# Reading mutations at an antibody interface with a bacterial nucleotidyl transferase domain

The starting design is an antibody Fv that sits across a helix and the neighboring loops and strands of its target, a bacterial polymerase nucleotidyl transferase domain-containing protein. All structures and binding effects here, however believable, are computed rather than measured.

Target sequence: MSKSETIDILKKYIALLNTEGFDVSQAFLFGSYSTGEAKEDSDIDVLIVSDKMSKPDEQTIGKAWMLTRKINSRIEPLFINSDRFYSNENSPLIENIKEKGIEIV

Starting design: VH: QVQLVQSGAEVKKPGASVKVSCKASGYTYRKNIFEWVRQAPRQGLEWMGEIFLEFYITRLNQKFKDRVTMTRDTSTSTVYMELSSLRSEDTAVYYCARDGKKYLLAYWGQGTLVTVSS VL: DIVMTQTPLSLSVTPGQPASISCRSSQSVQNLTGIDLLYWYLHKPGQPPQLLIYEASNRASGVPDRFSGSGSGTDFTLKISRVEAEDVGVYYCMQALDVPFTFGGGTKVEIK

Here is the predicted structure of the unmutated complex.
């Protein structure tokens, strides 16, 4: 599956999340599909930035994971709220995504 | 190797409850969704619901919504299904199953026979 | 609920002969990207069910190539090109587009 096809899949997933009230403000493709190292069964890693995620809410995160089946079951969402995303105190993973991730929306 | 080991057979009276456990071992990855499926004698398979091991969220078959509770213990990689207000129609083999990376219900437990009789 | 209808209810097959099992859904089981969320399982006597086919046409790991799935939308078929004694059991289709996930009524396959 190409990087372009992966981005189109993720746009549909983000649109679905927004119809479910997730208020996604930004999203980034990261991991092997963003680096070109993806294999046929690689996960589709996406960072979701949303104000609704002011703290990780297990039920909201779980719902988003369940919704991946409606689009593609290989999607693996990672969540961060907007305030944390724009702060200077993120993990190395989040900072790498900010720098090298592929912005979807 | 993913293995699912369920608790042993149970005999219950109408109106009682039963709690079946399902312990996972072996290779696991981030998407740990467990499914519960039952089969009554001479009948087909019936999906009861699913639970995420890492996130406390369930989706339940509405047929059982008020009678079924699914819980988990992440420290032991164990999920539970509890069925209350048992009736004779609930006599069945109860299976847990775990989803694979791109498969659904890929790995199955051995099944737990629950017999409800007066 | 999505209703899954399997035909036939049973098959009696001479060893080495083909078998074909039909599964129809009351509505499309395609997700929003065109993937058919349709699965085939074999339940052998004394064993838990085992996955044969995922997403309508893909064989699960370790499943012999005599098993093949086809179809799309609402009409699906499982074929066994040459039935062997170890293939005896009840075959089920299942949809996973909507909760509750629903199984077909099953097709019992026996050897003559």
């Amino acid at each position: 599956m190409s990087k372009s096809e992966t981005i189109d899949i993720l746009k549909k997933y983000i649109a679905l999340l927004n119809t479910e009230g997730f208020d996604v403000s930004q999203a980034f493709l990261f991991g092997s599909y963003s680096t070109g190292e993806a294999k046929e069964d690689s996960d589709i890693d996406v960072l979701i930035v949303s104000d609704k995620m002011s703290k990780p809410d297990e039920q909201t995160i779980g719902k988003a994971w369940m919704l991946t089946r409606k689009i593609n079951s290989r999607i693996e969402p990672l969540f961060i709220n907007s305030d944390r995303f724009y702060s200077n105190e993120n993990s190395p993973l989040i900072e790498n995504i900010k720098e090298k991730g592929i912005e979807i929306v | 190797q993913v293995q699912l080991v369920q608790s042993g057979a149970e005999v219950k009276k109408p109106g009682a409850s039963v709690k079946v456990s399902c312990k996972a071992s072996g290779y696991t990855y981030r998407k740990n969704i467990f499914e519960w499926v039952r089969q009554a004698p001479r009948q087909g398979l019936e999906w009861m619901g699913e639970i995420f091991l890492e996130f406390y969220i369930t989706r339940l078959n509405q047929k059982f919504k008020d009678r079924v509770t699914m819980t988990r213990d992440t420290s032991t990689s164990t999920v539970y299904m509890e069925l209350s207000s048992l009736r004779s129609e609930d006599t069945a083999v109860y299976y847990c199953a775990r989803d694979g990376k791109k498969y659904l219900l890929a790995y199955w437990g051995q099944g737990t026979l629950v017999t409800v009789s007066s | 609920d999505i209703v899954m209808t399997q035909t036939p209810l049973s098959l009696s097959v001479t060893p080495g002969q083909p078998a074909s099992i039909s599964c129809r859904s009351s509505q499309s089981v395609q997700n929003l990207t065109g993937i058919d969320l349709l699965y085939w399982y074999l339940h052998k006597p004394g064993q838990p069910p085992q996955l044969l086919i995922y997403e309508a046409s893909n064989r699960a790991s370790g499943v012999p190539d005599r098993f093949s799935g086809s179809g799309s939308g609402t009409d699906f078929t499982l074929k066994i090109s040459r039935v062997e004694a170890e293939d005896v059991g009840v075959y089920y289709c299942m949809q996973a587009l909507d909760v509750p996930f629903t199984f077909g009524g099953g097709t019992k396959v026996e050897i003559k």

HC and LC mark the antibody's heavy and light chains, each numbered sequentially; residues without either tag belong to the target. CDR-H2 covers the helix around Gly62, Trp65 and Met66, acidic HC side chains surround Arg69, and CDR-L1 holds the helix end at Lys70 and Ile71. HC Arg30 reaches the acidic patch of Asp43, Asp45 and Glu76. Each step mutates the template, meaning the best design so far.

## 1. HC D99N

What does HC D99N, an acid-to-amide swap in CDR-H3, do? Predicted binding stays about the same, so the template stands. HC Asp99 forms a salt bridge with Arg69, which asparagine only grazes. HC Glu35 and HC Glu50 also pair with that arginine, perhaps making this bridge dispensable.

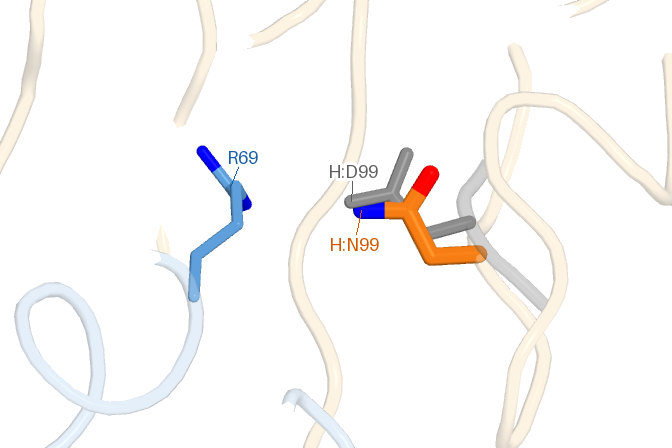
HC D99N beside Arg69, with the old side chain gray, the new one orange and the target's residues blue. Only one of the repeated predictions is pictured each time, with dashes for its possible hydrogen bonds; the description keeps to bonds found in a majority of the models.

## 2. HC I33W

How does the bulkier CDR-H1 of HC I33W fare? Expected affinity hardly moves, and the mutation is left behind. Isoleucine brushes Arg69, while tryptophan rests against Met66 and Arg69. However, HC Arg30 loses its bridges to Asp45 and Glu76, and HC Lys31 its hydrogen bond to the Ser73 backbone, so gains and losses may cancel.

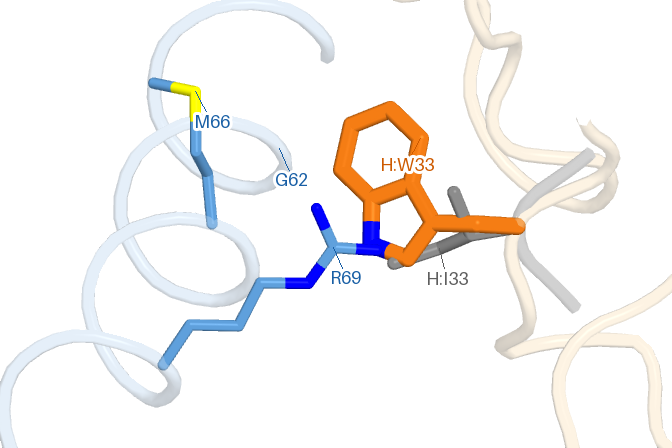
HC I33W with Gly62, Met66 and Arg69.

## 3. HC E50V

What if HC E50V makes a CDR-H2 position nonpolar? This is expected to reduce affinity, and glutamate stays. HC Glu50 lies against Met66 and pairs with Arg69, whereas the shorter valine makes no lasting contact. New packing between HC Leu104 and Arg69 apparently cannot compensate.

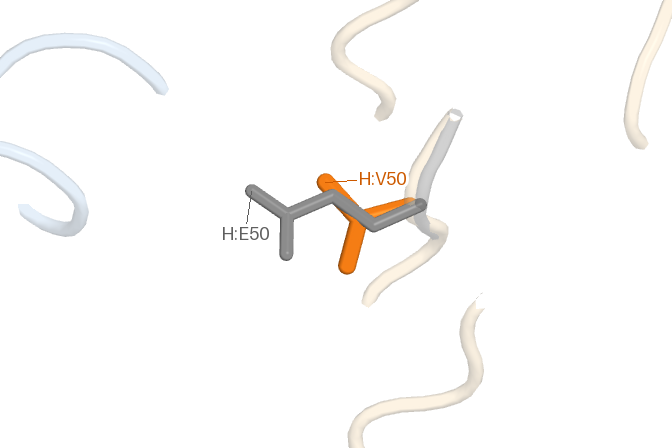
HC E50V, with the old binder laid onto the new pose and no target residue near enough to draw.

## 4. HC R30H

Does HC R30H in CDR-H1 shift the prediction? By the model, the design is about as likely to bind, and the template is unchanged. Arginine's salt bridges with the acidic patch give way to a histidine that hydrogen-bonds to Glu76 and leans on Trp65, seemingly a fair exchange even though HC Ile57 leaves Gln59.

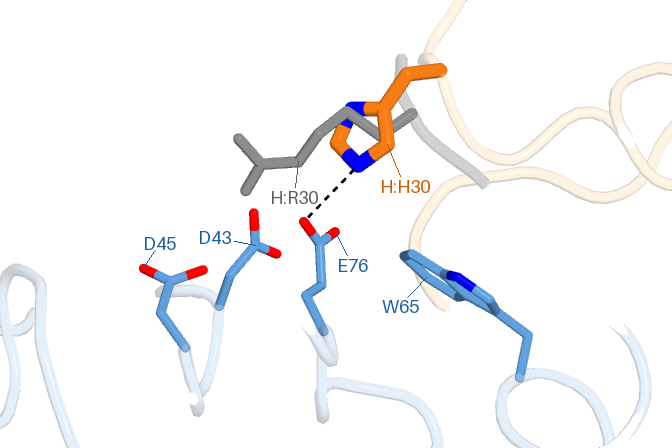
HC R30H with Asp43, Asp45, Trp65 and Glu76.

## 5. LC N31S

What follows when LC N31S shortens a polar side chain in CDR-L1? Predicted binding is weaker, so the mutation is dropped. Asparagine hydrogen-bonds to the backbone of Arg69 and Ile71. Serine keeps only the packing against Lys70, and LC Leu32 loses its own packing there. Helix ends expose backbone carbonyls, which the longer amide probably reaches more easily.

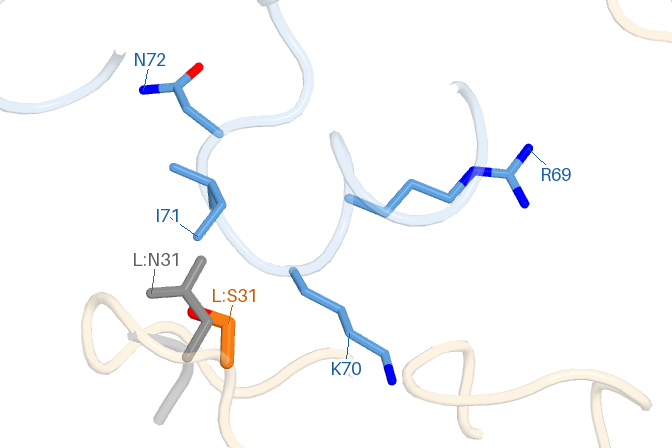
LC N31S with Arg69, Lys70, Ile71 and Asn72.

## 6. HC I57T

What comes of putting a hydroxyl into CDR-H2 with HC I57T? The mutation is expected to enhance affinity, and this design becomes the template. Isoleucine simply rests on Gln59 and Gly62, while threonine hydrogen-bonds to the Gln59 backbone and fits against Gly62 and Met66. Elsewhere, HC Ile33 meets Met66 and LC Leu37 meets Arg69, although HC Arg30 loses its Asp45 bridge. A smaller side chain that can bond to backbone may let the helix settle more snugly.

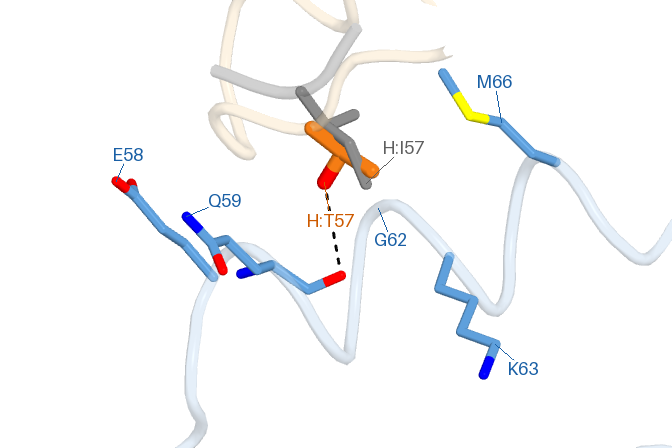
HC I57T with Gln59, Gly62, Lys63 and Met66.

## 7. LC L32G

How does CDR-L1 respond when LC L32G removes a side chain? The design is less likely to bind, by the model, and leucine is retained. The backbone hydrogen bond with Lys70 survives, but packing against Ile71 disappears, as does that of LC Ile35 against Asn72. Lost nonpolar contact and a more flexible loop could both contribute.

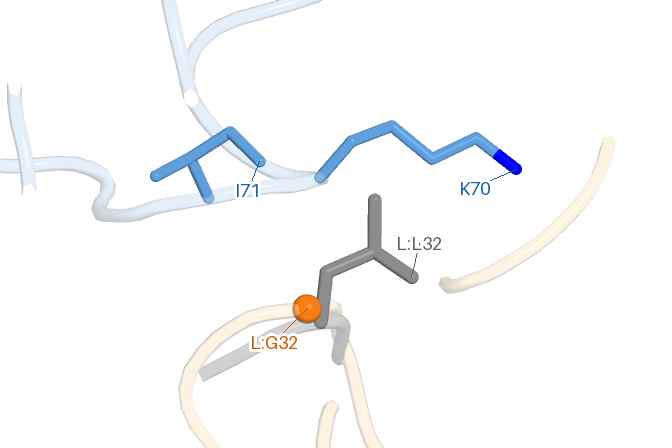
LC L32G with Lys70 and Ile71.

## 8. HC F52H

What happens when HC F52H exchanges one ring for another in CDR-H2? Predicted binding is stronger, and the mutation joins HC I57T in the template. Phenylalanine contacts Trp65; histidine keeps that contact and adds Gly62. HC Ile33 now reaches Trp65 and HC Thr57 reaches Lys63, suggesting that the smaller ring allows a closer fit. The gain comes despite lost contacts between HC Lys31 and Ser73, HC Glu35 and Arg69, and HC Phe55 and Gly62.

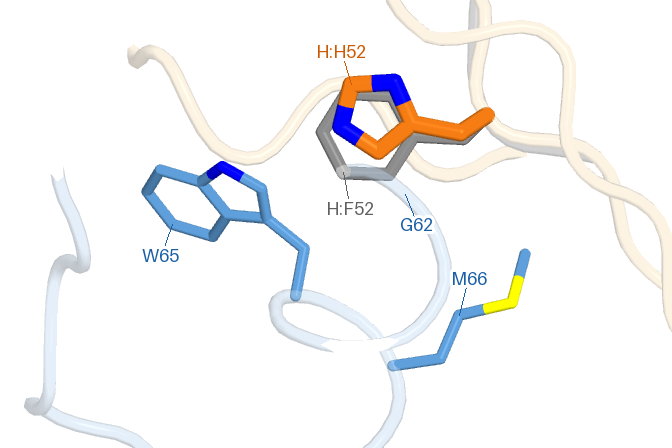
HC F52H with Gly62, Trp65 and Met66.

## 9. HC R30Y

How does a large aromatic do in CDR-H1, as HC R30Y? It is expected to reduce affinity and is not kept. Arginine in this template bridges to Asp45 and Glu76 and lies on Trp65, while tyrosine merely rests against Glu76. The Ser73 and Arg69 contacts lost in step 8 return, but HC Thr57 leaves Lys63. Since histidine is tolerated in step 4, the likely problem is having no polar bond to the acidic patch, more than losing the charge itself.

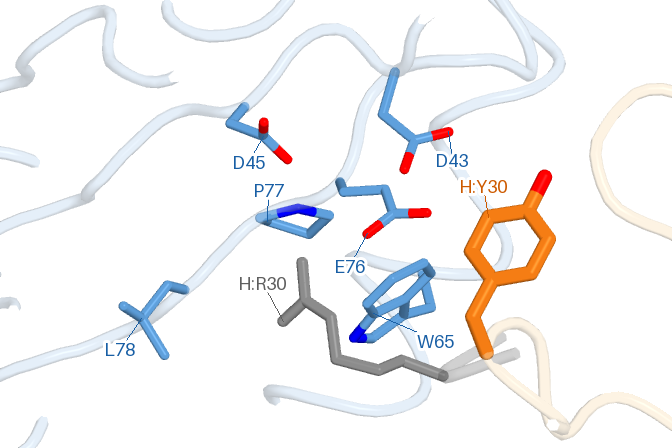
HC R30Y with Asp43, Asp45, Trp65 and Glu76.

## 10. HC K102R

Does the choice of basic residue in CDR-H3 matter, as in HC K102R? Modelled binding is much the same, so lysine remains. Lysine pairs with Asp41 and touches Arg74. Arginine pairs with Asp43 instead and hydrogen-bonds to the backbone of Asp41 and Ser42, but it also brings positive charge close to Arg74, which may offset those bonds.

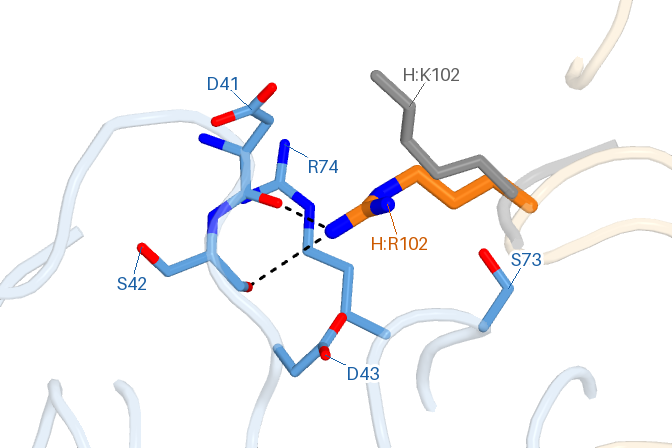
HC K102R with Asp41, Ser42, Asp43 and Arg74.

## 11. LC L32W

What does enlarging a CDR-L1 side chain through LC L32W bring? Expected affinity is essentially unchanged, as is the template. Tryptophan preserves leucine's backbone bond with Lys70 and its contact with Ile71, and extends to Leu16 with no evident benefit.

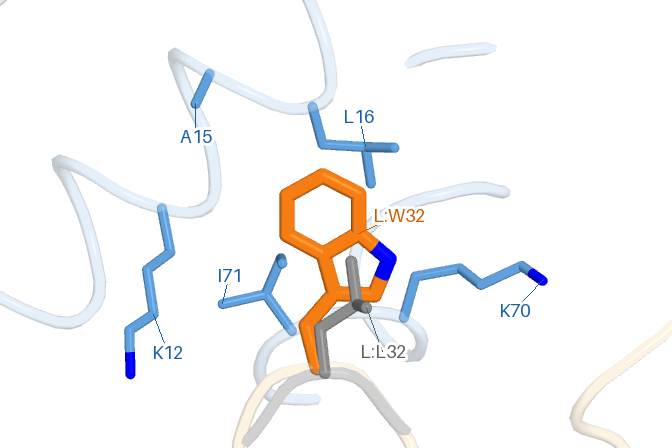
LC L32W with Leu16, Lys70 and Ile71.

## 12. HC F55L

And if HC F55L trades a CDR-H2 ring for a branched chain? By the model, this design is less likely to bind, and phenylalanine stays. Both residues contact Glu58 and Ile61, but leucine touches Gly62 in place of Trp65. HC His52 also loses Gly62 and HC Lys102 its Asp41 bridge, though HC Lys31 regains Ser73. Aromatic contact with Trp65 is plausibly what leucine cannot replace.

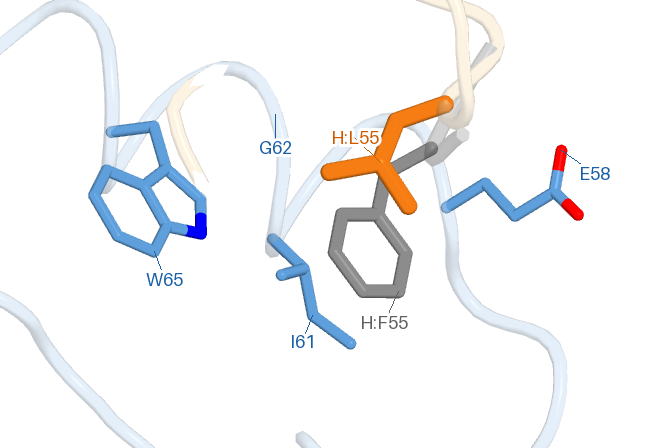
HC F55L with Glu58, Ile61, Gly62 and Trp65.

## 13. LC L32I

Is CDR-L1 sensitive to the altered branching of LC L32I? Predicted binding holds level, and the template keeps leucine. Isoleucine makes the same backbone bond with Lys70 and likewise covers Ile71. Together with steps 7 and 11, this suggests that a hydrophobic side chain matters here more than its exact shape.

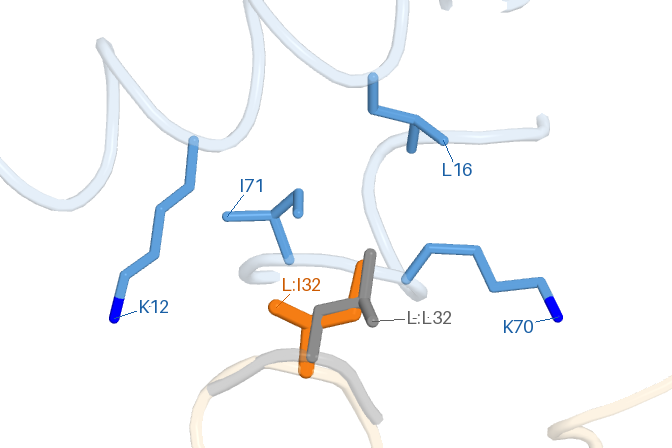
LC L32I with Lys12, Leu16, Lys70 and Ile71.

## 14. HC R30K

Where does the charge-preserving HC R30K leave the design? It is about as likely to bind, by the model, so arginine is carried on. Lysine retains the Glu76 bridge and the Trp65 contact. The Asp45 bridge goes, as does that between HC Lys102 and Asp41. Across the variants at this position, a polar bond to Glu76 looks like the feature worth keeping.

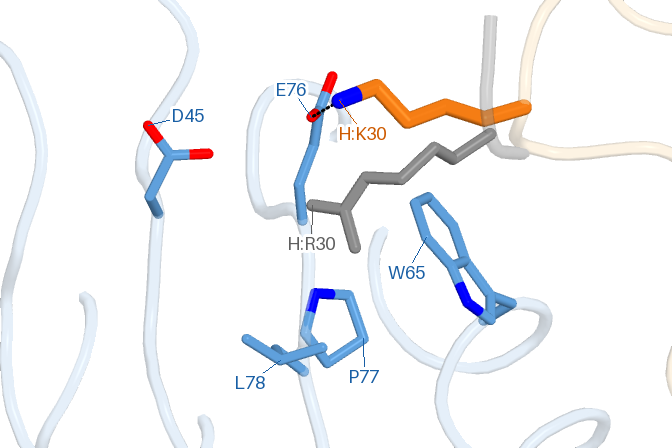
HC R30K with Asp45, Trp65 and Glu76.

## 15. HC R59T

What is the effect of taking a positive charge out of CDR-H2 with HC R59T? Little changes in predicted affinity, and the mutation is set aside. HC Arg59 lies against Met66 but near the similarly charged Arg69. Threonine avoids that repulsion while only skimming Met66, so the effects may balance.

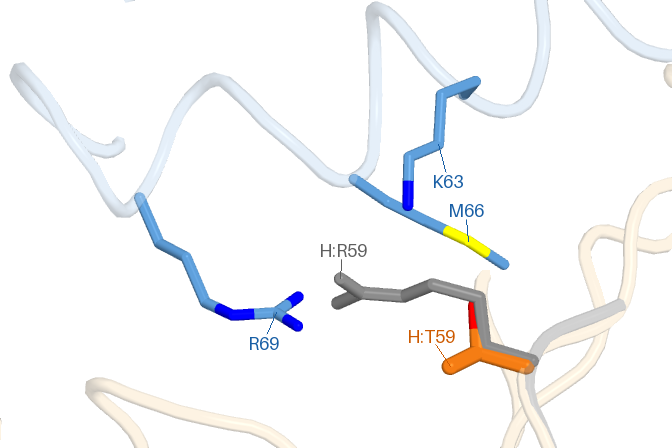
HC R59T with Lys63, Met66 and Arg69.

## 16. LC E55V

How does LC E55V, replacing an acid in CDR-L2, turn out? Predicted binding is weaker, and glutamate is kept. Its carboxylate hydrogen-bonds to Ser73, whereas valine has no stable contact with the target. That missing bond probably explains the decline, even though HC Glu35 recovers its bridge to Arg69.

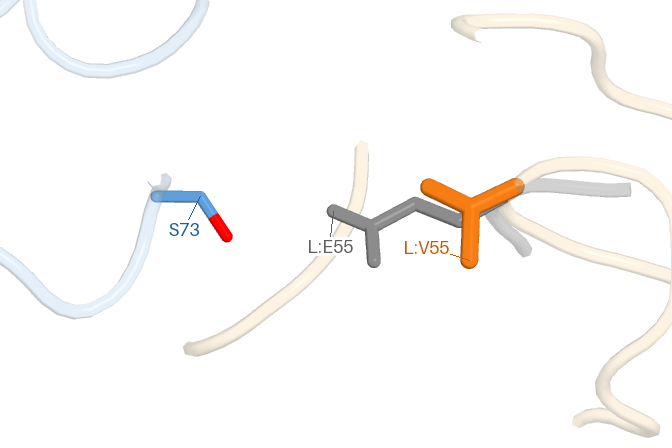
LC E55V with Ser73.

## 17. HC Y56K

What about adding a positive charge to CDR-H2 with HC Y56K? The mutation is expected to leave affinity about where it is, and the template stands. Tyrosine's position offers a backbone hydrogen bond to Glu58, while lysine only brushes Glu58 and Gln59, forming no salt bridge. Renewed contact between HC Phe55 and Gly62 may make up the difference.

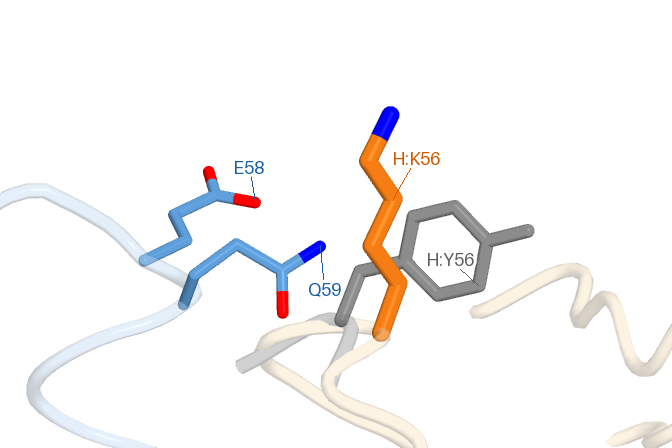
HC Y56K with Glu58 and Gln59.

## The final design and what the target favors

The best design carries HC F52H/I57T. Its predicted binding is stronger than that of the start, with moderate confidence in the modelled interface.

Final design: VH: QVQLVQSGAEVKKPGASVKVSCKASGYTYRKNIFEWVRQAPRQGLEWMGEIHLEFYTTRLNQKFKDRVTMTRDTSTSTVYMELSSLRSEDTAVYYCARDGKKYLLAYWGQGTLVTVSS VL: DIVMTQTPLSLSVTPGQPASISCRSSQSVQNLTGIDLLYWYLHKPGQPPQLLIYEASNRASGVPDRFSGSGSGTDFTLKISRVEAEDVGVYYCMQALDVPFTFGGGTKVEIK

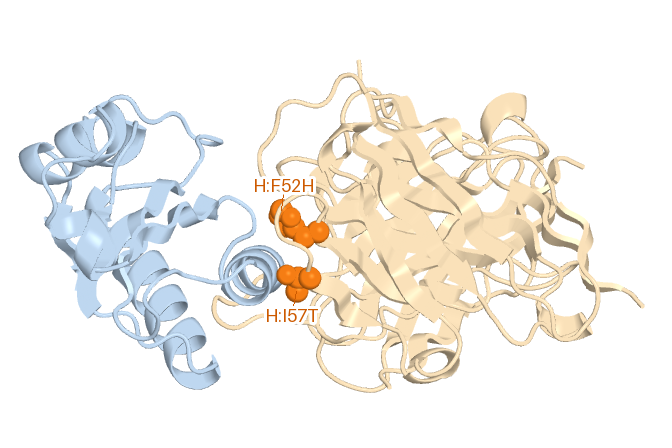
The final complex, with the target pale blue, the binder pale orange and the HC F52H/I57T side chains as orange spheres.

The predictions favor a close fit along the helix from Glu58 to Met66: a compact histidine at HC 52, a threonine at HC 57 that bonds to backbone, and an aromatic ring at HC 55 against Trp65. They prefer glutamate to valine at HC 50, beside Met66 and Arg69, and at LC 55, beside Ser73. At the helix end they favor an amide at LC 31 and a hydrophobic side chain at LC 32, while HC 30 does best with a polar partner for Glu76, whether arginine, lysine or histidine.

Extra bulk at HC 33 or LC 32 brings no predicted gain, nor do the charge changes tried at HC 56, 59 and 99. The mutations to avoid, by the model, are tyrosine at HC 30 and those that shorten a key side chain until it no longer reaches its partner.